# Side-chain replacements in a nanobody against a response regulator

Target, a response regulator: MTHAQNHTILLAEDDRSAREVTALVLEAEGYHVITTSNGTRALNILLQDATIGLLVSDIHMPGGIDGIELAQRVQMNRQIRIMLISADPRGSFAYFPENVTFLSKPYDRRALLGAVGGLLHGALM

Starting nanobody, numbered sequentially along the chain: QLQLVESGGGLVQAGGSMRLSCAASGFTLDYYVGWHRQAPGKQRELVAKIVGDSTSYDDSVKGRFTISRDNTKNTVYLQMNSLKVEDTAVYYCAALPKENDPFYGYWGQGTQVTVSS

All structures and binding outcomes described here are computed predictions, not measurements.

Round 1. Problem: Gly105, in the binder's CDR3 loop, just grazes Val21 and Leu24 on a target helix. What does G105L do? Solution: The replacement is computed to be strongly unfavorable, so the starting sequence remains the working design. No reliable pose is found. The backbone probably lies too close to the helix to leave room for leucine.

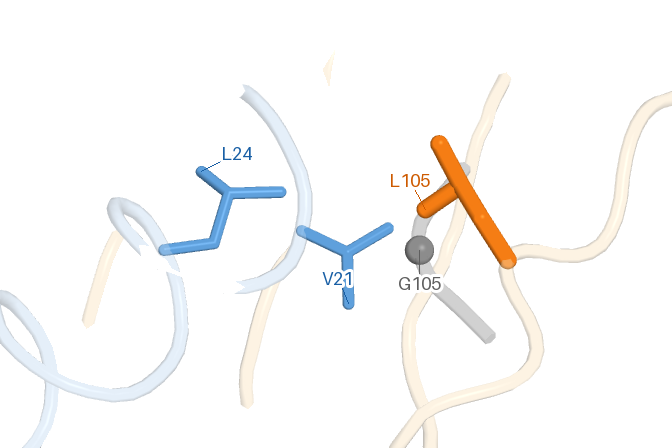
G105L beside target Val21 and Leu24, with the old residue in gray, the new side chain in orange and target residues in blue. Here and below, any dashes link polar atoms that lie close in one sampled model; the discussion ignores those that don't recur across predictions.

Round 2. Problem: The binder's Lys49, in CDR2, hydrogen-bonds to the backbone of target Glu27, while its Asn100, in CDR3, rests against target Arg109. How do K49Y and N100S fare together? Solution: The pair is expected to hurt badly and is dropped. The binder can no longer be placed with certainty. Losing either contact could be responsible, and this round cannot separate them.

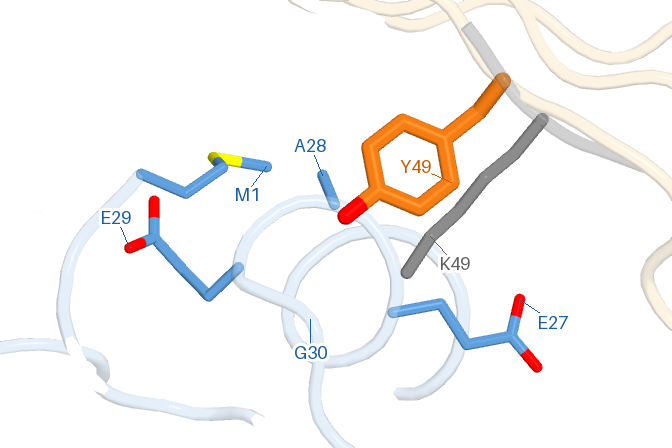
K49Y with target Met1, Glu27, Ala28, Glu29 and Gly30.

Round 3. Problem: Pro97 in CDR3 accepts a hydrogen bond from target Arg109 through its backbone. What follows from P97A? Solution: The predicted effect is strongly negative, and proline stays. The variant has no dependable pose. Alanine offers the same backbone carbonyl, so what is missing may be the proline ring's restraint on the shape of the loop.

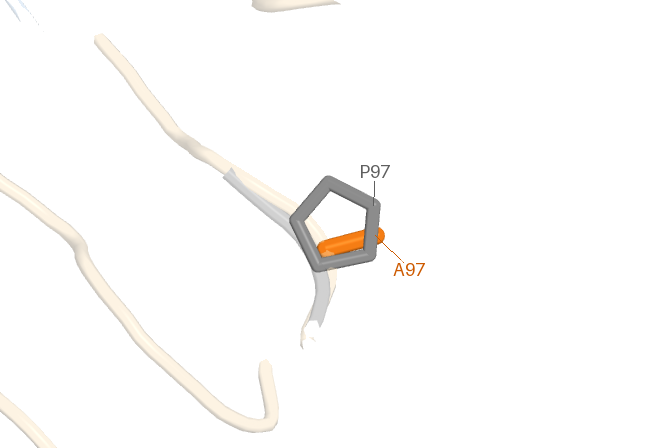
The site of P97A, with no target residue near enough to be drawn.

Round 4. Problem: In CDR2, Asp53 has no lasting contact with the target, and Ser54 touches target Met1. What is the effect of D53E with S54T? Solution: The pair is computed to be about neutral and is not carried forward. Neither new residue keeps a steady hold on the target, which suggests that the contact with Met1 matters little.

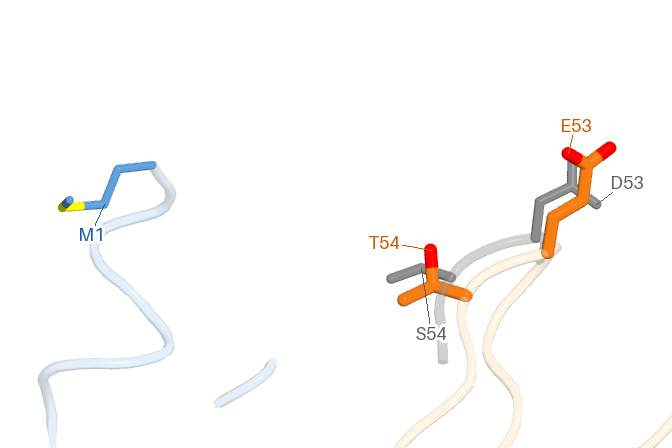
D53E and S54T with target Met1.

Round 5. Problem: Tyr32 in CDR1 lies against target Leu24, Glu27 and Ala28, and hydrogen-bonds to Glu27. How does Y32H compare? Solution: It is expected to hurt a great deal, and the working design is unchanged. No convincing complex emerges. Histidine is smaller and more polar than tyrosine, and probably covers the nonpolar patch at Leu24 and Ala28 poorly.

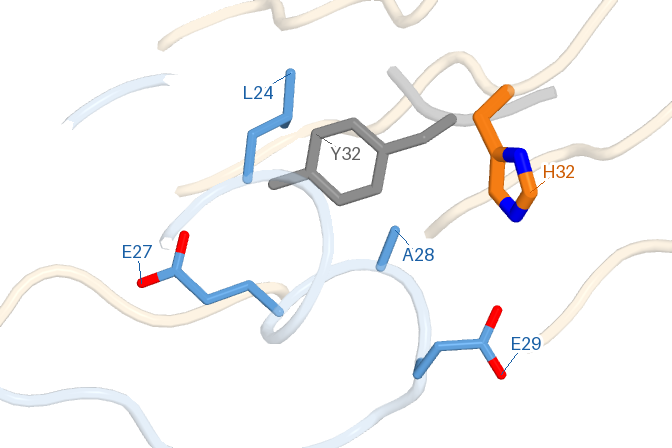
Y32H with target Leu24, Glu27, Ala28 and Glu29.

Round 6. Problem: Val51 in CDR2 sits against target Ala28. What happens when V51A shortens it? Solution: The predicted effect is negative, so valine is retained. The pose becomes uncertain. Because the target's alanine has only a methyl group to offer, the binder may need valine's extra reach to close the gap.

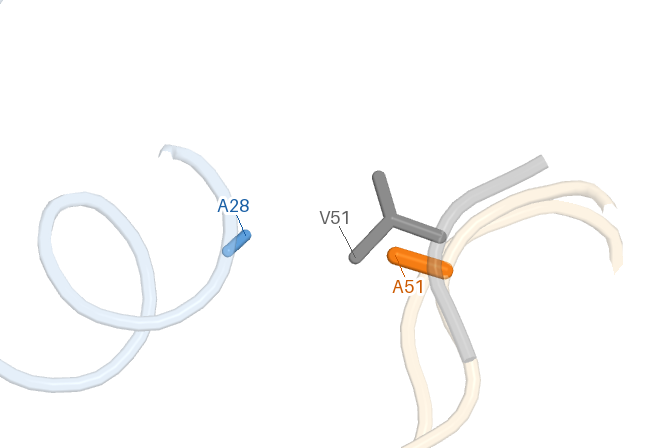
V51A with target Ala28.

Round 7. Problem: Phe103 in CDR3 nestles among target Val21, Val25, Tyr107, Asp108 and Arg109. What comes of adding a hydroxyl with F103Y? Solution: The replacement is computed to be favorable and enters the working design. Tyr103 touches target Ala18 and hydrogen-bonds to target Tyr107. Nearby, binder Leu96 gains contact with Arg109 and binder Pro102 with Tyr107 and Asp108, while binder Asn100 stops packing against Arg109. The hydroxyl plausibly anchors the ring at the polar edge of a nonpolar patch and settles the loop around it.

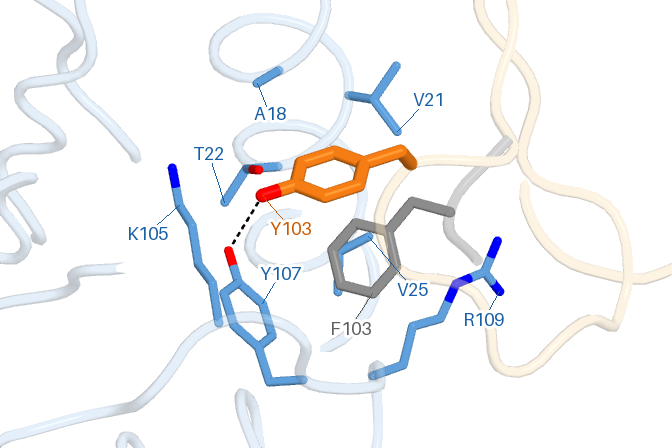
F103Y among target Ala18, Val21, Val25, Tyr107 and Arg109.

Round 8. Problem: Ala94, at the base of CDR3, meets target Leu24. How does the design, now carrying Tyr103, respond to A94V? Solution: The predicted effect is sharply negative, and alanine stays. No trustworthy pose results. Valine is also nonpolar, so the likely difficulty is its branched bulk in a space that suits a methyl group.

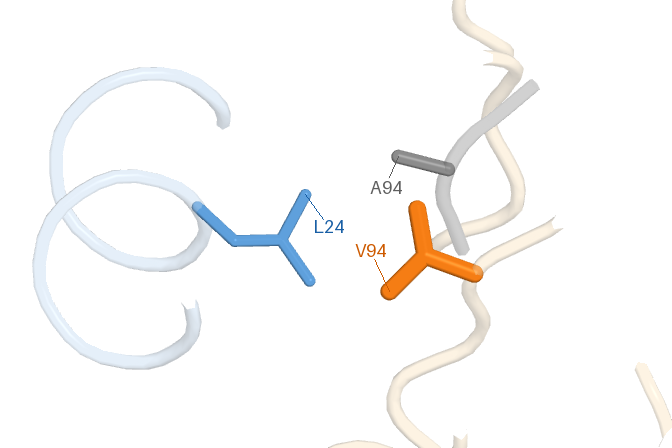
A94V with target Leu24.

Round 9. Problem: In the working design, Tyr32 covers target Leu24 and Ala28 and hydrogen-bonds to Glu27. What does removing its hydroxyl with Y32F do? Solution: It is expected to make little difference and is not adopted in this round. Phe32 loses the hydrogen bond but keeps both nonpolar contacts. Taken with the histidine result, this suggests that the hydrophobic ring matters more than the bond to Glu27.

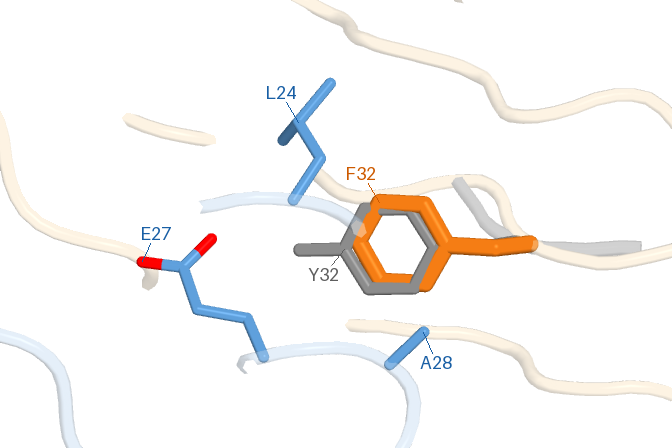
Y32F with target Leu24, Glu27 and Ala28.

Round 10. Problem: Leu96 in CDR3 presses against target Leu24, Val25 and Arg109. What is the outcome of L96R? Solution: It is computed to be highly unfavorable and is set aside. The binder finds no well-defined position. Arginine would put a positive charge against two nonpolar side chains and beside another arginine, probably a poor match on both counts.

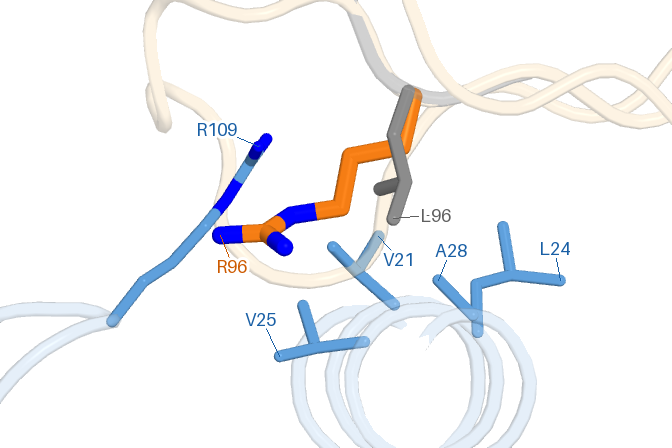
L96R laid onto the earlier design's pose, with target Val21, Leu24, Val25, Ala28 and Arg109.

Round 11. Problem: Binder Asn100 now touches and hydrogen-bonds to target Asp108, bonds to the backbone of Arg109 and Arg110, and pairs its own backbone with that of Arg109. What does N100S do alone? Solution: It is expected to hurt severely, so asparagine remains. No reliable pose is obtained. Asparagine's amide can donate and accept hydrogen bonds where this target helix begins, and the shorter serine probably cannot span the same partners.

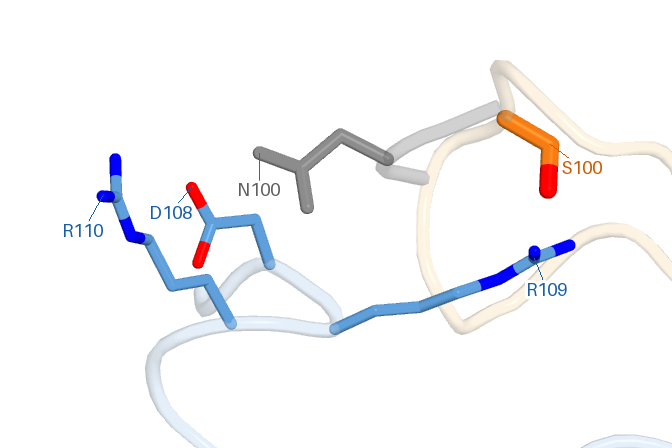
N100S laid onto the earlier design's pose, with target Asp108, Arg109 and Arg110.

Round 12. Problem: Glu99 in CDR3 bonds through its backbone to target Arg109, next to Asn100 and its bonds with target Asp108, Arg109 and Arg110. How do E99R and N100D fare together? Solution: Their predicted effect is negative, and neither is kept. Arg99 preserves the backbone bond. Asp100 retains only a bond to the backbone of Arg109 and brings its negative charge close to Asp108. That repulsion and the lost bonds are plausible causes, though Arg99 may share the responsibility.

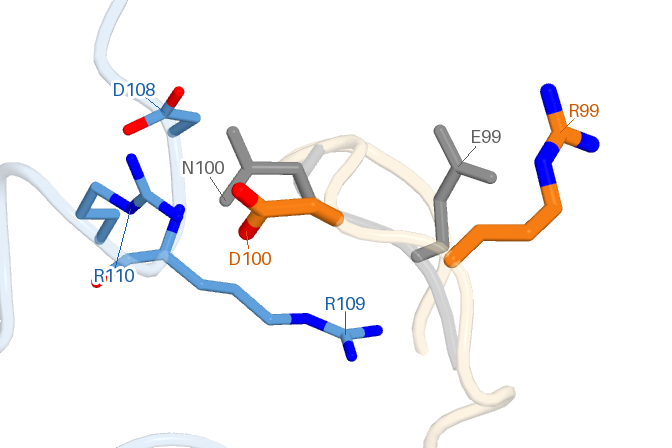
E99R and N100D with target Asp108, Arg109 and Arg110.

Round 13. Problem: Binder Leu96 contacts target Leu24, Val25 and Arg109. What happens with L96M, which puts another nonpolar side chain there? Solution: The replacement is computed to be very unfavorable, and leucine stays. The modelled complex is too uncertain to show new contacts. Since both methionine and arginine fare poorly, the site seems to require leucine's compact, branched shape as well as its hydrophobicity.

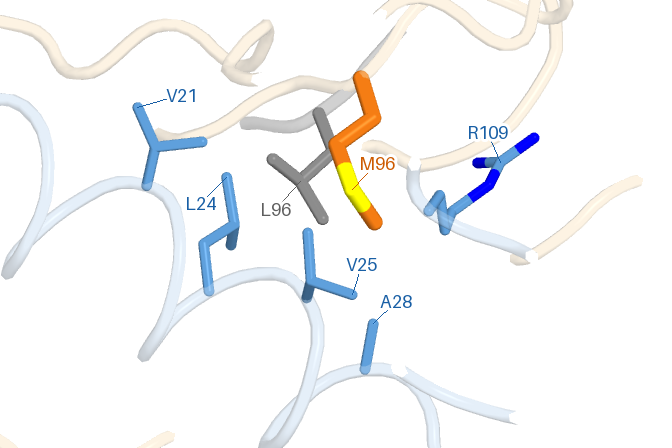
L96M with target Val21, Leu24, Val25, Ala28 and Arg109.

Round 14. Problem: In CDR3, Ala94 touches target Leu24, and Pro102 lies against target Tyr107 and Asp108. What do A94W and P102W do together? Solution: The pair is expected to hurt and is discarded. The binder takes a different pose, with Trp94 against target Ile45 and Gln48 and the backbone of Trp102 bonded to target Arg41. One or both large rings probably cannot fit the original interface.

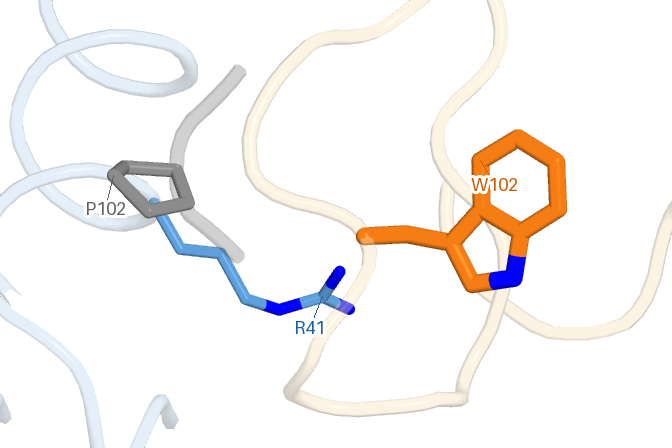
P102W with target Arg41, the old binder laid onto the variant's pose.

Round 15. Problem: Binder Pro97 still holds target Arg109 by a backbone hydrogen bond. How does P97L compare? Solution: The predicted effect is heavily negative, leaving the working design as it is. No clear pose is found. Neither the small alanine nor the larger leucine stands in for proline, which points to backbone geometry, more than size, as the likely requirement.

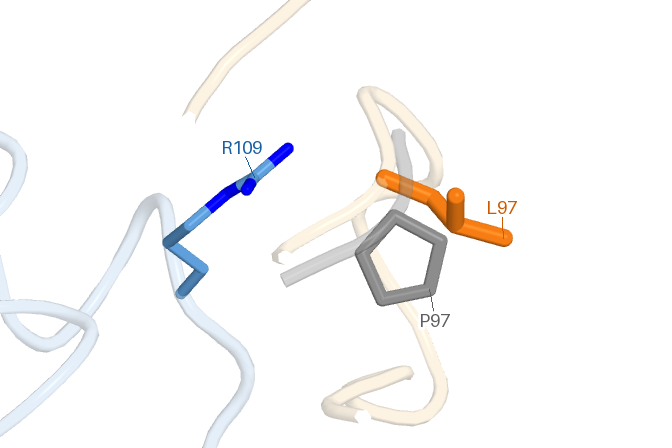
P97L with target Arg109.

Round 16. Problem: Binder Glu99 engages target Arg109 through its backbone alone. What is the effect of E99T? Solution: It is expected to help and joins the working design. Thr99 makes the same backbone bond, so the contacts do not explain the gain. A short, branched side chain might steady the loop, but that is conjecture.

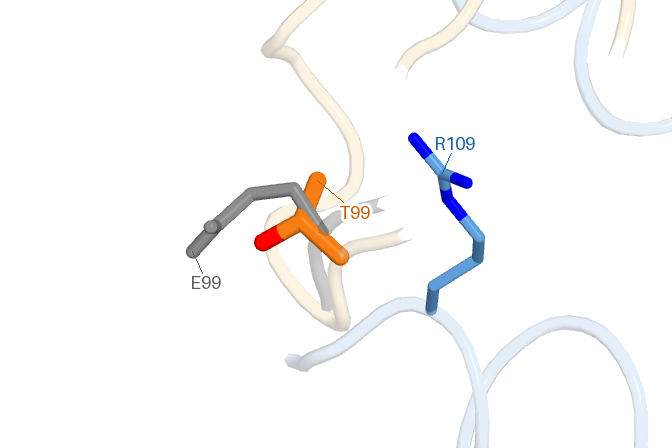
E99T with target Arg109.

Round 17. Problem: Binder Tyr32 touches target Leu24 and Ala28 and bonds to Glu27, while Tyr104 in CDR3 makes a backbone bond to target Arg109. What results from Y32F with Y104R? Solution: The pair is computed to be favorable, and both are carried forward. Phe32 keeps the nonpolar contacts without the bond to Glu27, and Arg104 keeps the backbone bond. In the binder's framework, Leu46 gains contact with target Glu27 and Trp107 with target Glu20, while Arg44 nears the like charge of target Arg16. The framework may therefore sit more snugly. The neutral result for Y32F in round 9 hints at a role for Arg104, but Y104R is not tested alone.

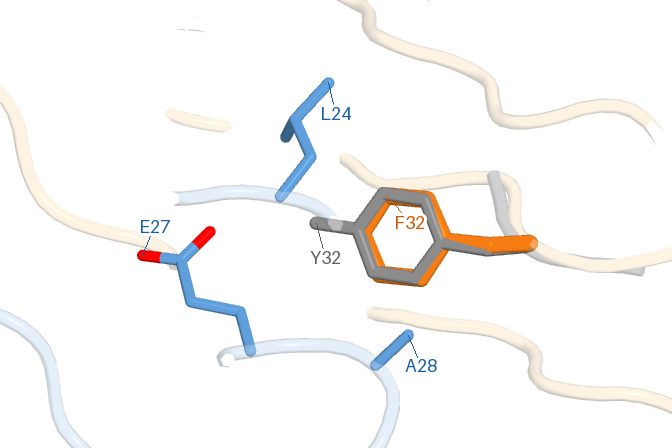
Y32F with target Leu24, Glu27 and Ala28.

Round 18. Problem: Binder Pro97 makes a backbone bond to target Arg109, and binder Asn100 bonds to target Asp108, Arg109 and Arg110. What do P97A and N100G do together? Solution: Their predicted effect is strongly negative, and neither is adopted. Ala97 keeps its backbone bond, but Gly100 has no lasting contact. Binder Thr99 and Asp101 also lose their backbone bonds to Arg109, and binder Tyr103 its bond to target Tyr107. Removing both a rigid ring and an anchoring amide probably loosens the whole loop.

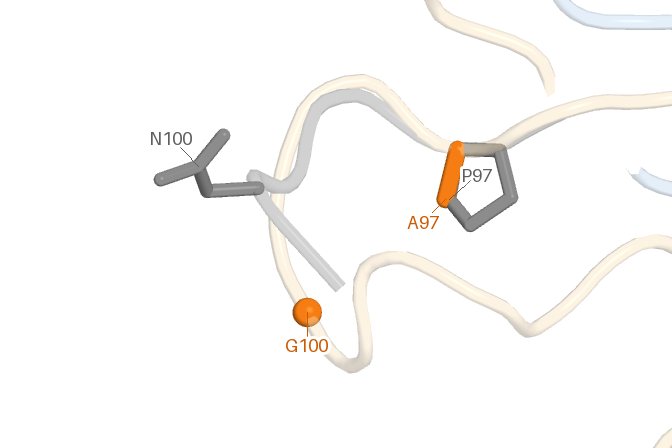
P97A and N100G, the old binder laid onto the variant's pose, with no target residue near enough to be drawn.

The best design overall is the working design from round 17. It carries Y32F, E99T, F103Y and Y104R, has a confidently modelled interface, and is computed to be far more favorable than the start.

Its sequence: QLQLVESGGGLVQAGGSMRLSCAASGFTLDYFVGWHRQAPGKQRELVAKIVGDSTSYDDSVKGRFTISRDNTKNTVYLQMNSLKVEDTAVYYCAALPKTNDPYRGYWGQGTQVTVSS

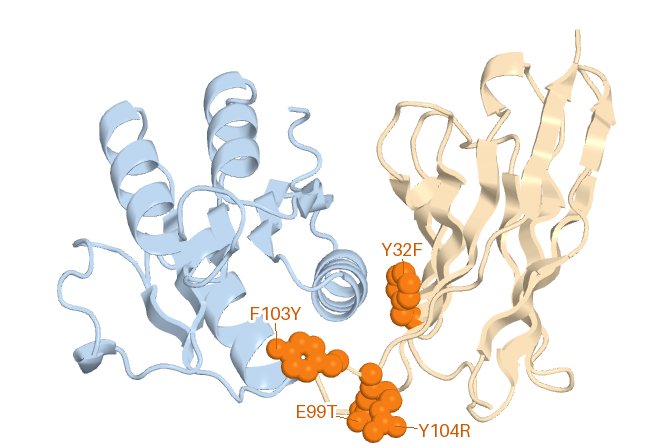
The whole final complex, with the target in pale blue, the binder in pale orange and the side chains that differ from the start as orange spheres.

Against this target, the predictions favor a close nonpolar fit over the helix bearing Leu24, Val25 and Ala28. The binder supplies it with phenylalanine or tyrosine at 32, valine at 51, alanine at 94 and leucine at 96, while glycine at 105 appears to leave needed room. Polar contacts border this patch: binder His36 and Lys49 hydrogen-bond to target Glu27, and binder Arg44 forms a salt bridge with target Glu20.

They also favor a CDR3 loop shaped to meet the target from Tyr107 to Arg110. That means proline at 97, asparagine's amide at 100 and tyrosine's hydroxyl at 103, with the loop's backbone gathered around target Arg109. Threonine is preferred at 99, and arginine at 104 is favored alongside Phe32, although both positions contact the target through their backbones.

The predictions argue against added bulk at binder positions 94 and 105, a shorter side chain at 51, a small polar ring at 32, a charged or more flexible side chain at 96, and giving up Pro97 or Asn100.